Student: The target is large ribosomal RNA subunit accumulation protein YceD, from unclassified Betaproteobacteria.

Target sequence: MSQPGVIDGLQFARTGSEMRGTIGPAQLPRLAEMSCGVDEIAYAIKGGLNAEGKLCLRVQVSGTLQLVCQRCLGPIAHPVAVDVELELSDSLREIAQADDDVDRVLASPAMDAAQLVEDELILGLPLSPRHEGCESAVQGSGESSRPSPFGVLERLKKH

Starting minibinder: SSEIYRMLKSIIDAALAKPDITDVQDAILLVLKYKLSILYERGRLRAILDPDGKAFSDEQKEEDLEYMEMAYNIANN

The two are predicted to dock like this:
């Protein structure tokens, strides 16, 4: 059983280091819990600077996930091609208080490369995967009274 | 805000604990749970909650909110 790579985040970025490899289902426990089938996933993580001169990790992921269609329950081969840039921060306060659209991750001396890859796979998952043009076998008609779920989300937005 | 995150997570966990959810609902709720956690840790939780925000497409925001509503309905029966 191969071990996932470990990255000293800030040092990795400062030195422009690169890590690449493949990850199988045993290293992707959250996807396993979701019953996502995983073919071998290829990844690369490259340290460097972004356009603003901040330390970052560039994460590239490719491969195929096996999803379940939510209409017919048949299999979907879901191709993955992710290329993202994660700005490193050593301050949880900075990450929590940021008011921009930058993806930040907390840097540590022992960042788990498999977890970074799995995060990107999860963020790219459709919540309700379906085949294109798949026939809906199910009605969704249950016309019963609805609670006020929009009210819950609106209250959350006011914090 | 960690209070918002904990409340949303609590709703999803309560829905996941219901004995009569379908396998489909369970899978959706797990994806939503982990997306929420990752976005919180990246300081991006507002991307789900702010319909006028620019971090994700309008389609992604609508889907996330729709399934948060589903989680709430399941948790409260």
């Amino acid at each position: 059983m191969s071990q996932p790579g470990v990255i000293d985040g800030l040092q990795f970025a400062r030195t422009g280091s690169e890590m690449r490899g493949t990850i199988g289902p045993a290293q992707l426990p959250r996807l396993a819990e979701m019953s996502c089938g995983v073919d071998e996933i290829a990844y690369a993580i490259k340290g460097g600077l972004n356009a603003e001169g901040k330390l970052c990790l560039r994460v590239q992921v490719s491969g195929t996930l096996q999803l379940v269609c939510q209409r017919c329950l048949g299999p979907i081969a879901h191709p993955v091609a992710v290329d993202v840039e994660l700005e490193l921060s050593d301050s949880l306060r900075e990450i929590a208080q940021a008011d921009d659209d930058v993806d930040r991750v907390l840097a540590s001396p022992a960042m788990d490369a498999a977890q970074l890859v799995e995060d990107e796979l999860i963020l790219g998952l459709p919540l309700s995967p379906r085949h294109e043009g798949c026939e809906s076998a199910v009605q969704g008609s249950g016309e019963s009274s609805r609670p006020s779920p929009f009210g819950v989300l609106e209250r959350l937005k006011k914090h | 805000s960690s209070e918002i995150y904990r409340m949303l997570k609590s709703i999803i966990d309560a829905a996941l604990a219901k004995p009569d959810i379908t396998d489909v609902q369970d899978a959706i709720l797990l994806v939503l749970k982990y997306k929420l956690s990752i976005l919180y840790e990246r300081g991006r939780l507002r991307a789900i909650l702010d319909p006028d925000g620019k971090a994700f497409s309008d389609e992604q925001k609508e889907e996330d909110l729709e399934y948060m509503e589903m989680a709430y309905n399941i948790a409260n029966n």

Tutor: Every structure and binding outcome here is a computational prediction, not a measurement.

Student: The first trial is p.Tyr67Asn. In binder helix 4, Tyr67 rests against target Leu127 and hydrogen-bonds to target Ser128. What happens?

Tutor: The predicted effect is neutral, so the starting design remains the baseline, the best version so far. Asn67 still meets target Leu127 but loses target Ser128, which suggests that hydrogen bond adds little.

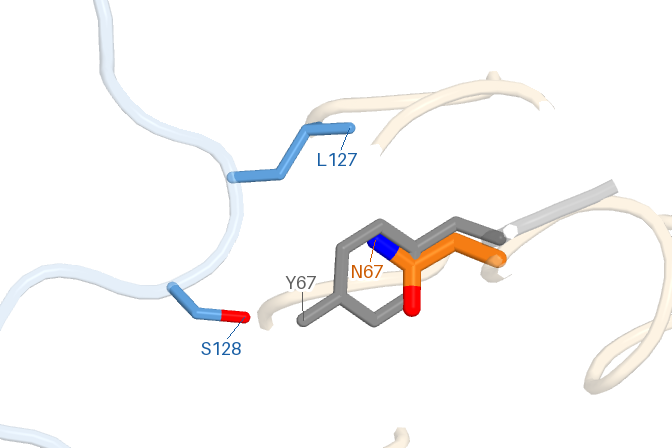
The swap p.Tyr67Asn, with the old side chain gray, the new one orange, and target Leu127 and Ser128 blue. Dashes in these pictures mark polar contacts in a single prediction; the text follows the consensus of the predictions, so the two can differ.

Student: What about p.Arg42His, in binder helix 2? The arginine forms salt bridges with target Asp103 and Glu120 and lies against target Leu86, Arg104 and Val105.

Tutor: The calculation disfavors it, and the baseline stays. His42 trades those contacts for packing and a hydrogen bond with target Asp119. Histidine is shorter and mostly uncharged, so it probably cannot bridge these acidic residues as arginine does.

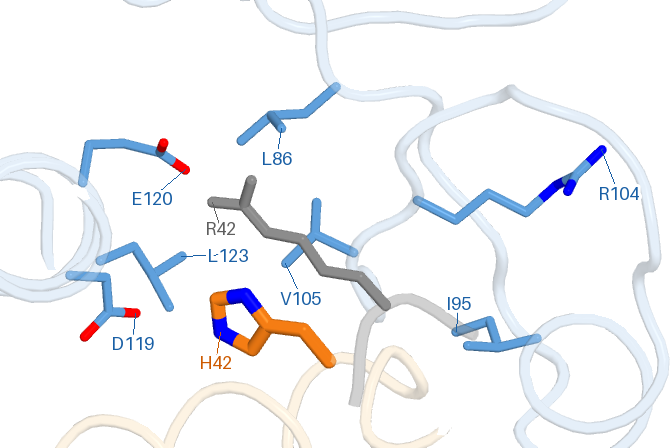
The swap p.Arg42His amid target Leu86, Arg104, Val105, Asp119 and Glu120.

Student: In binder helix 3, Arg44 touches target Asp101, Val102 and Asp103, forming a salt bridge with the last. How does p.Arg44Leu fare?

Tutor: Its predicted effect is positive, and Leu44 enters the baseline. It lies against target Asp101 and Asp103, while binder Arg42 gains a salt bridge to target Asp119 and binder Ala55 reaches target Asp101. The old salt bridge seems dispensable, and the gain may come from these neighboring adjustments more than from leucine itself.

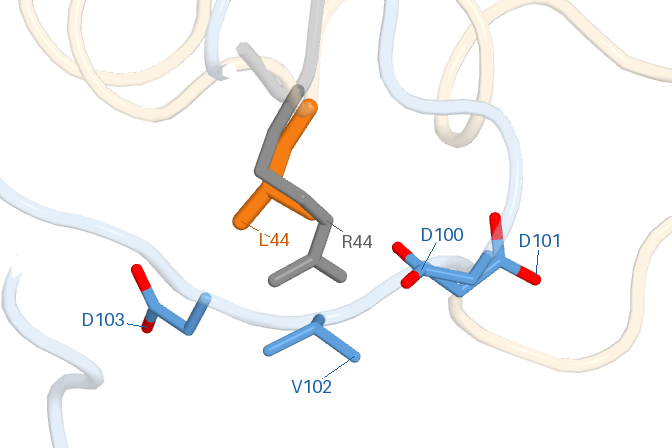
The swap p.Arg44Leu beside the target stretch from Asp100 to Asp103.

Student: Next is p.Ile28Ser, replacing an isoleucine in binder helix 2 that leans on target Leu127.

Tutor: This is favored by the calculation and carried forward. The binder shifts, and Ser28 hydrogen-bonds to target Gln70 and the backbone of target Leu127. Binder Val24 adds a backbone hydrogen bond to that same glutamine. A small hydroxyl side chain may suit this partly polar spot better than a bulky hydrocarbon.

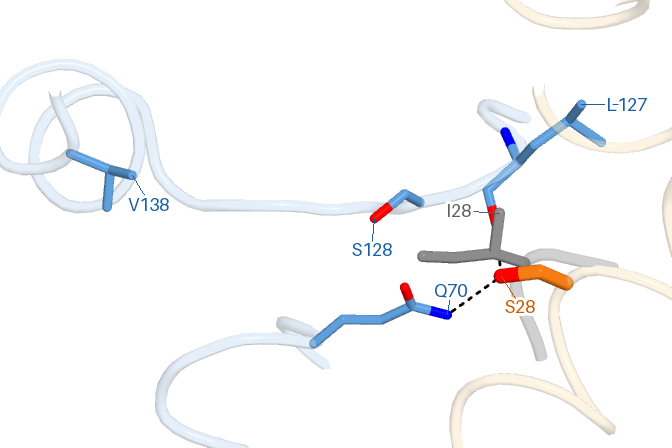
The swap p.Ile28Ser with target Gln70, Leu127, Ser128 and Val138.

Student: And p.Val31Thr/p.Arg42Ile/p.Arg46Phe/p.Glu62Lys? Binder Val31, in helix 2, sits against target Met34, Leu125 and Leu127, and binder Arg42 pairs with target Asp103, Asp119 and Glu120. Binder Arg46, in helix 3, hydrogen-bonds to the backbone of target Ala98, while binder Glu62, in helix 4, has no lasting contact.

Tutor: The predicted effect is strongly negative, and none is kept. The binder cannot be placed reliably, so its new contacts are unknown. Losing the Arg42 salt bridges is a plausible cause, given the histidine result, but the swaps cannot be separated here.

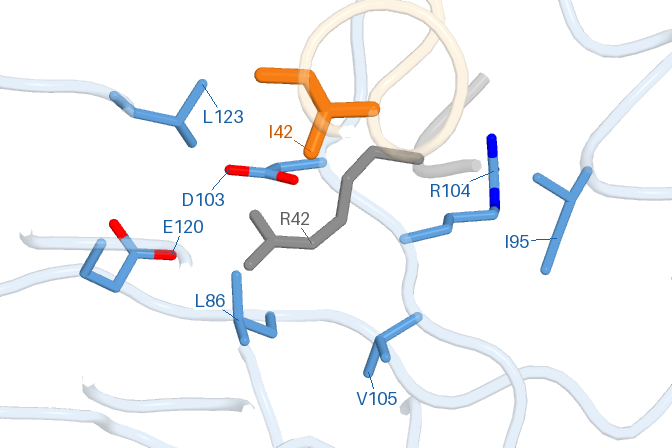
The swap p.Arg42Ile, laid onto the earlier design's pose, with target Leu86, Asp103, Val105 and Glu120.

Student: Binder Tyr67 still touches target Leu127 and hydrogen-bonds to target Ser128. What does p.Tyr67Met do?

Tutor: The calculation is indifferent, so tyrosine stays. Met67 keeps the contact with target Leu127 without the hydrogen bond, again suggesting that the bond is optional.

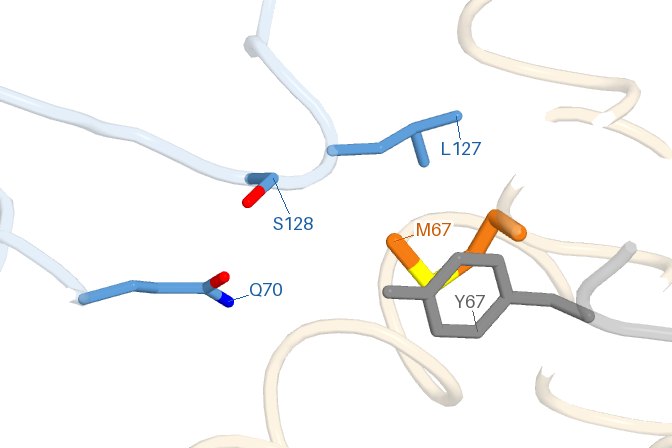
The swap p.Tyr67Met near target Gln70, Leu127 and Ser128.

Student: Consider p.Val31Ile/p.Leu44Gln/p.Asp64Glu/p.Leu65Phe. Binder Val31 meets target Met34, Leu125 and Leu127, and binder Leu44 meets target Asp101 and Asp103. In binder helix 4, Asp64 grazes target Leu127 and Leu65 has no consistent partner.

Tutor: The set is disfavored by the calculation, and the baseline holds. Ile31 keeps valine's partners, Gln44 hydrogen-bonds to the backbone of target Val102, and Glu64 and Phe65 stay peripheral. The binder moves, and its Arg42 loses the salt bridge to target Asp119. That may contribute, but no single swap can be blamed.

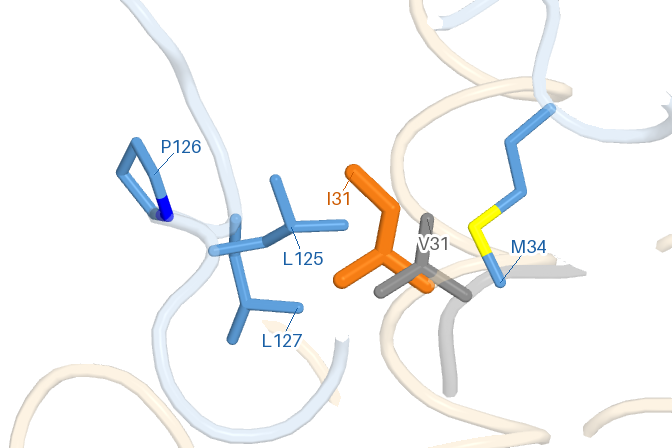
The swap p.Val31Ile facing target Met34, Leu125, Pro126 and Leu127.

Student: What of p.Arg42Tyr? The arginine has its salt bridges to target Asp103, Asp119 and Glu120, and contacts target Leu86 and Val105.

Tutor: The calculation strongly disfavors it, so Arg42 stays. The binder settles differently, with Tyr42 against target Leu123 and Leu127 instead. As with histidine, a ring seems unable to replace a long, positively charged side chain among those acids.

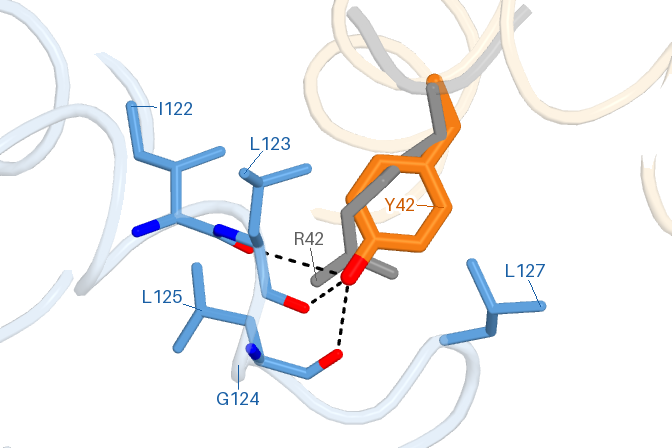
The swap p.Arg42Tyr, with the old binder laid onto the new pose, near target Ile122, Leu123, Leu125 and Leu127.

Student: How does p.Leu65Phe do alone, where the leucine makes no regular contact with the target?

Tutor: It makes no appreciable predicted difference and is not kept. Phe65 finds no stable partner either, so it probably does not explain the earlier combined loss by itself.

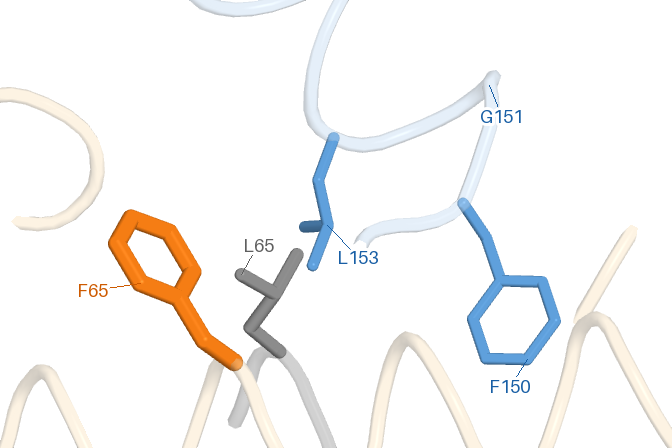
The swap p.Leu65Phe with target Phe150, Gly151 and Leu153.

Student: Pro51 lies in a binder loop, also without a persistent target contact. What follows from p.Pro51Glu?

Tutor: The predicted effect is negative, and proline remains. Glu51 touches target Phe150, but binder Val24 and Arg46 lose their hydrogen bonds to target Gln70 and Ala98, respectively. Proline's rigidity may hold the loop in a shape that supports contacts elsewhere.

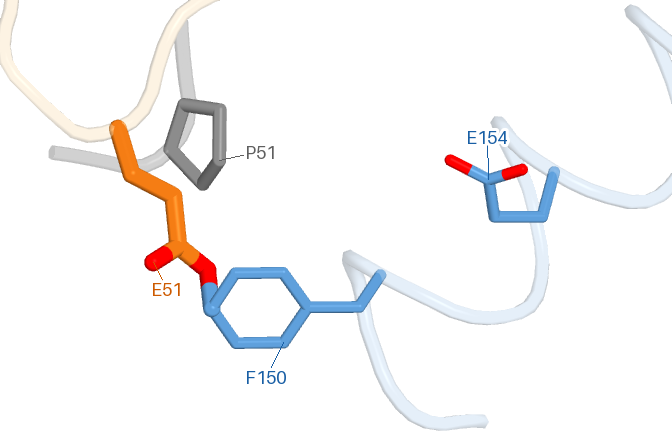
The swap p.Pro51Glu beside target Phe150 and Glu154.

Student: Now take p.Val31His/p.Gly53Ser/p.Asp64Phe/p.Tyr67Met. Binder Val31 contacts target Met34, Leu125 and Leu127, and Gly53, in a binder loop, has no settled partner. Binder Asp64 brushes target Leu127, while binder Tyr67 rests on it and hydrogen-bonds to target Ser128.

Tutor: Together they are favored by the calculation, and all four join the baseline. His31 keeps valine's contacts and adds a hydrogen bond to the backbone of target Ile122. Ser53 hydrogen-bonds to target Asp101, Phe64 only skims target Leu127, and Met67 lies against that leucine. Binder Lys35 also gains a hydrogen bond to the backbone of target Leu123. Adding polar bonds while keeping nonpolar packing may explain the gain, though no swap earns the credit alone.

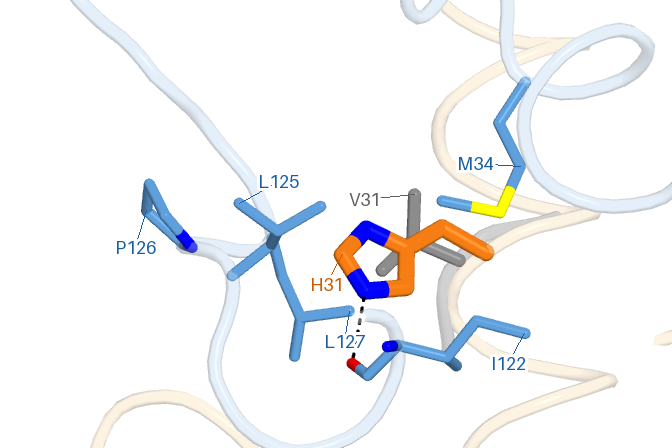
The swap p.Val31His among target Met34, Ile122, Leu125, Pro126 and Leu127.

Student: In binder helix 2, Leu32 touches target Leu127. What about p.Leu32Phe?

Tutor: The prediction hardly moves, and the baseline keeps leucine. Phe32 meets the same target residue, so the larger ring apparently adds little useful packing.

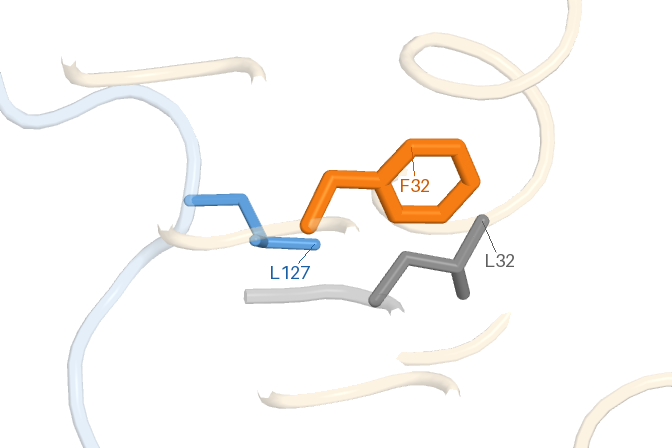
The swap p.Leu32Phe next to target Leu127.

Student: And p.Glu63Asp, in binder helix 4? The glutamate lies along target Pro126 and Leu127 and hydrogen-bonds to the latter's backbone.

Tutor: It is neither favored nor disfavored, so Glu63 stays. Asp63 loses target Pro126 but keeps the packing and backbone bond with target Leu127, which may be why the shorter acid suffices.

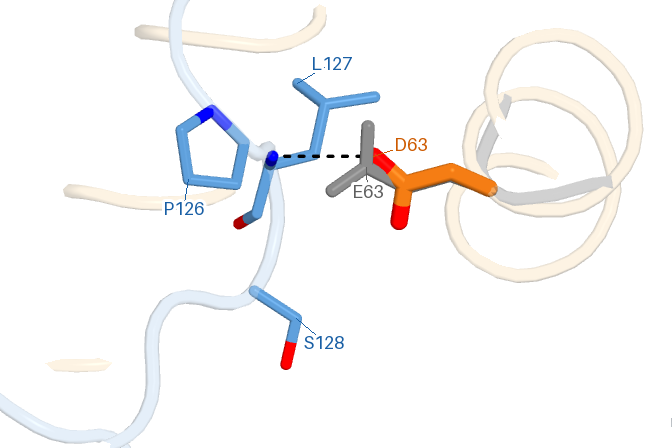
The swap p.Glu63Asp, with the old binder laid onto the new pose, beside target Pro126, Leu127 and Ser128.

Student: Binder Leu44 now rests only on target Asp103. How does p.Leu44Tyr compare?

Tutor: It comes out level in the calculation and is not adopted. Tyr44 spreads across target Asp101, Val102 and Asp103 and hydrogen-bonds to the backbone of the first. The contacts do not explain why this brings no gain.

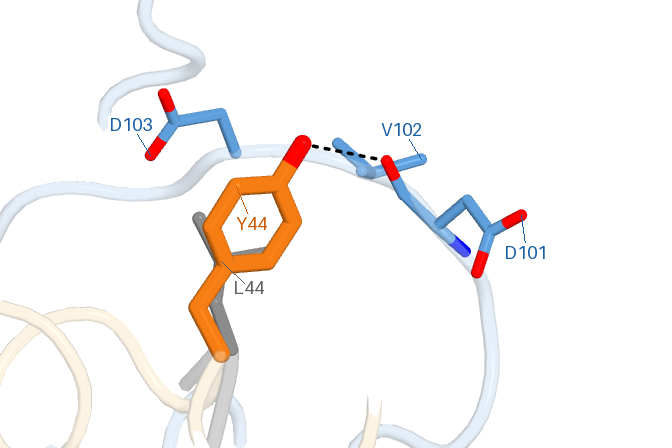
The swap p.Leu44Tyr alongside target Asp101, Val102 and Asp103.

Student: What does p.Leu30Gln do? This leucine in binder helix 2 contacts target Glu33.

Tutor: The predicted effect is negligible, leaving the baseline unchanged. Gln30 makes only glancing contact with target Glu33 and Met34, while binder Tyr34 picks up packing on that glutamate, perhaps compensating.

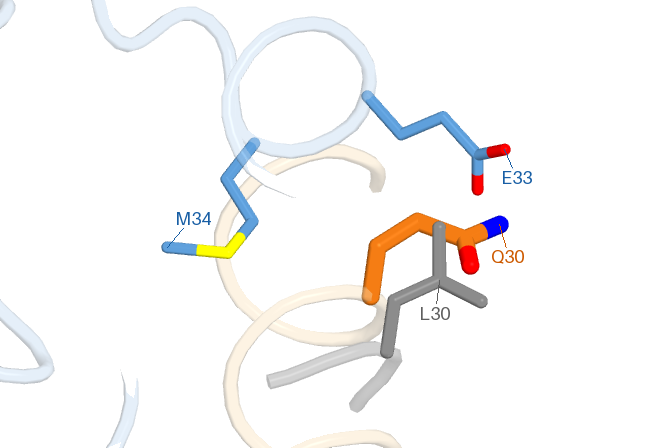
The swap p.Leu30Gln near target Glu33 and Met34.

Student: In the binder loop, Ser53 hydrogen-bonds to target Asp101. What happens with p.Ser53Ala?

Tutor: The calculation rates the two about equally, and serine stays. Ala53 lacks the hydroxyl and just grazes target Asp101. That hydrogen bond is therefore unlikely to be the main source of the earlier combined gain.

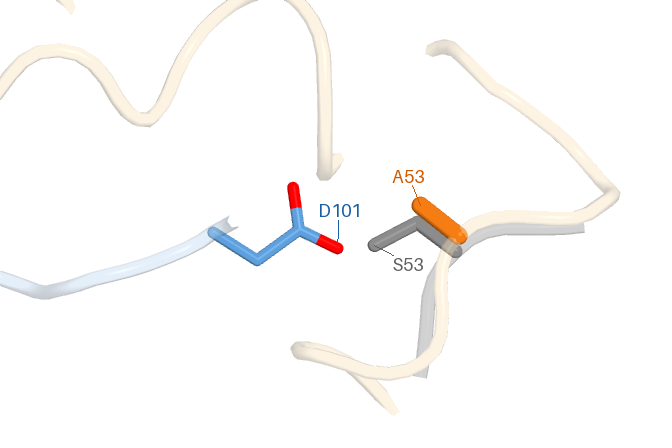
The swap p.Ser53Ala, with the old binder laid onto the new pose, by target Asp101.

Student: Then p.Leu44Arg restores the starting residue, where leucine touches target Asp103. What is the result?

Tutor: The predicted effect is neutral, so Leu44 remains. Arg44 regains its packing and salt bridge with target Asp103 and hydrogen-bonds to the backbone of target Asp101. Leucine's earlier advantage thus seems to depend on the rest of the binder, which has since changed.

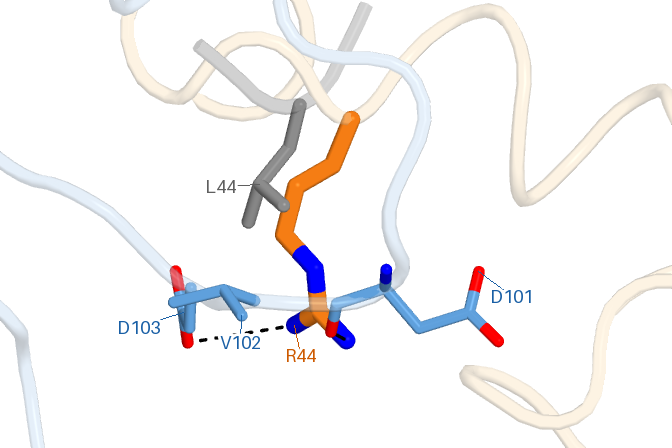
The swap p.Leu44Arg with target Asp101, Val102 and Asp103.

Student: In binder helix 2, Glu41 only just reaches target Ile95 and Arg104. How does p.Glu41Gly fare?

Tutor: The calculation shows no real preference, and the baseline stands. Gly41 is similarly marginal to both target residues, suggesting that the glutamate side chain contributes little.

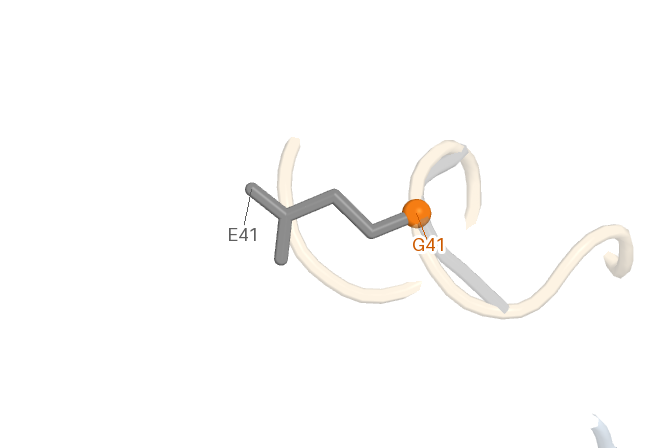
The swap p.Glu41Gly, with the old binder laid onto the new pose and no target residue close enough to draw.

Student: And p.Met67Gln, where the methionine lies against target Leu127?

Tutor: The prediction is essentially unchanged, and methionine is retained. Gln67 touches target Leu127 too, as tyrosine, asparagine and methionine all do, so this contact appears to tolerate varied chemistry.

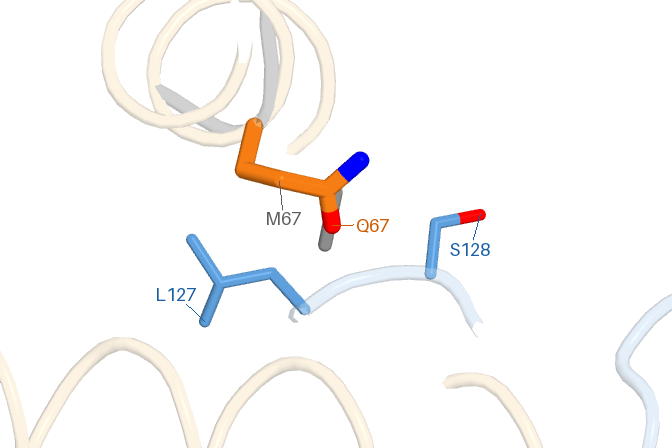
The swap p.Met67Gln, with the old binder laid onto the new pose, near target Leu127 and Ser128.

Student: Which design comes out best overall?

Tutor: The baseline carrying p.Ile28Ser/p.Val31His/p.Arg44Leu/p.Gly53Ser/p.Asp64Phe/p.Tyr67Met. The calculation strongly favors it over the start, and its interface is predicted with confidence.

Its sequence: SSEIYRMLKSIIDAALAKPDITDVQDASLLHLKYKLSILYERGLLRAILDPDSKAFSDEQKEEFLEMMEMAYNIANN

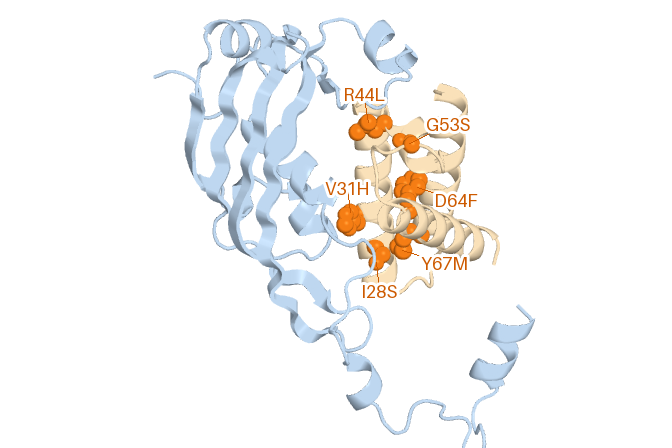
The whole final complex, with the target pale blue, the binder pale orange, and side chains that differ from the start as orange spheres.

Student: So what does this target want from a binder?

Tutor: The predictions favor an interface carried by binder helix 2. The clearest preference is for arginine at binder position 42, long and positively charged, reaching target Asp103 and Glu120. At binder position 28, a small hydrogen-bonding serine facing target Gln70 is preferred to isoleucine. Binder His31 covers target Met34, Leu125 and Leu127 while bonding to the target backbone, although its benefit is seen only in combination.

The modelled helix also uses Tyr34 to hydrogen-bond to target Glu33, Lys35 to bond to the target backbone, and nonpolar Ile38 and Leu39 to cover target Leu123. No trial varies those positions.

Student: Where is there freedom, and what should be avoided?

Tutor: Binder positions 30, 32, 41, 53, 63, 65 and 67 tolerate the single swaps tried, and position 44 accepts leucine, tyrosine or arginine in the best design. An extra contact at such sites need not improve predicted binding. The predictions favor keeping the binder's loop proline at position 51 over glutamate and, above all, avoiding swaps that take away the charge and reach of binder Arg42.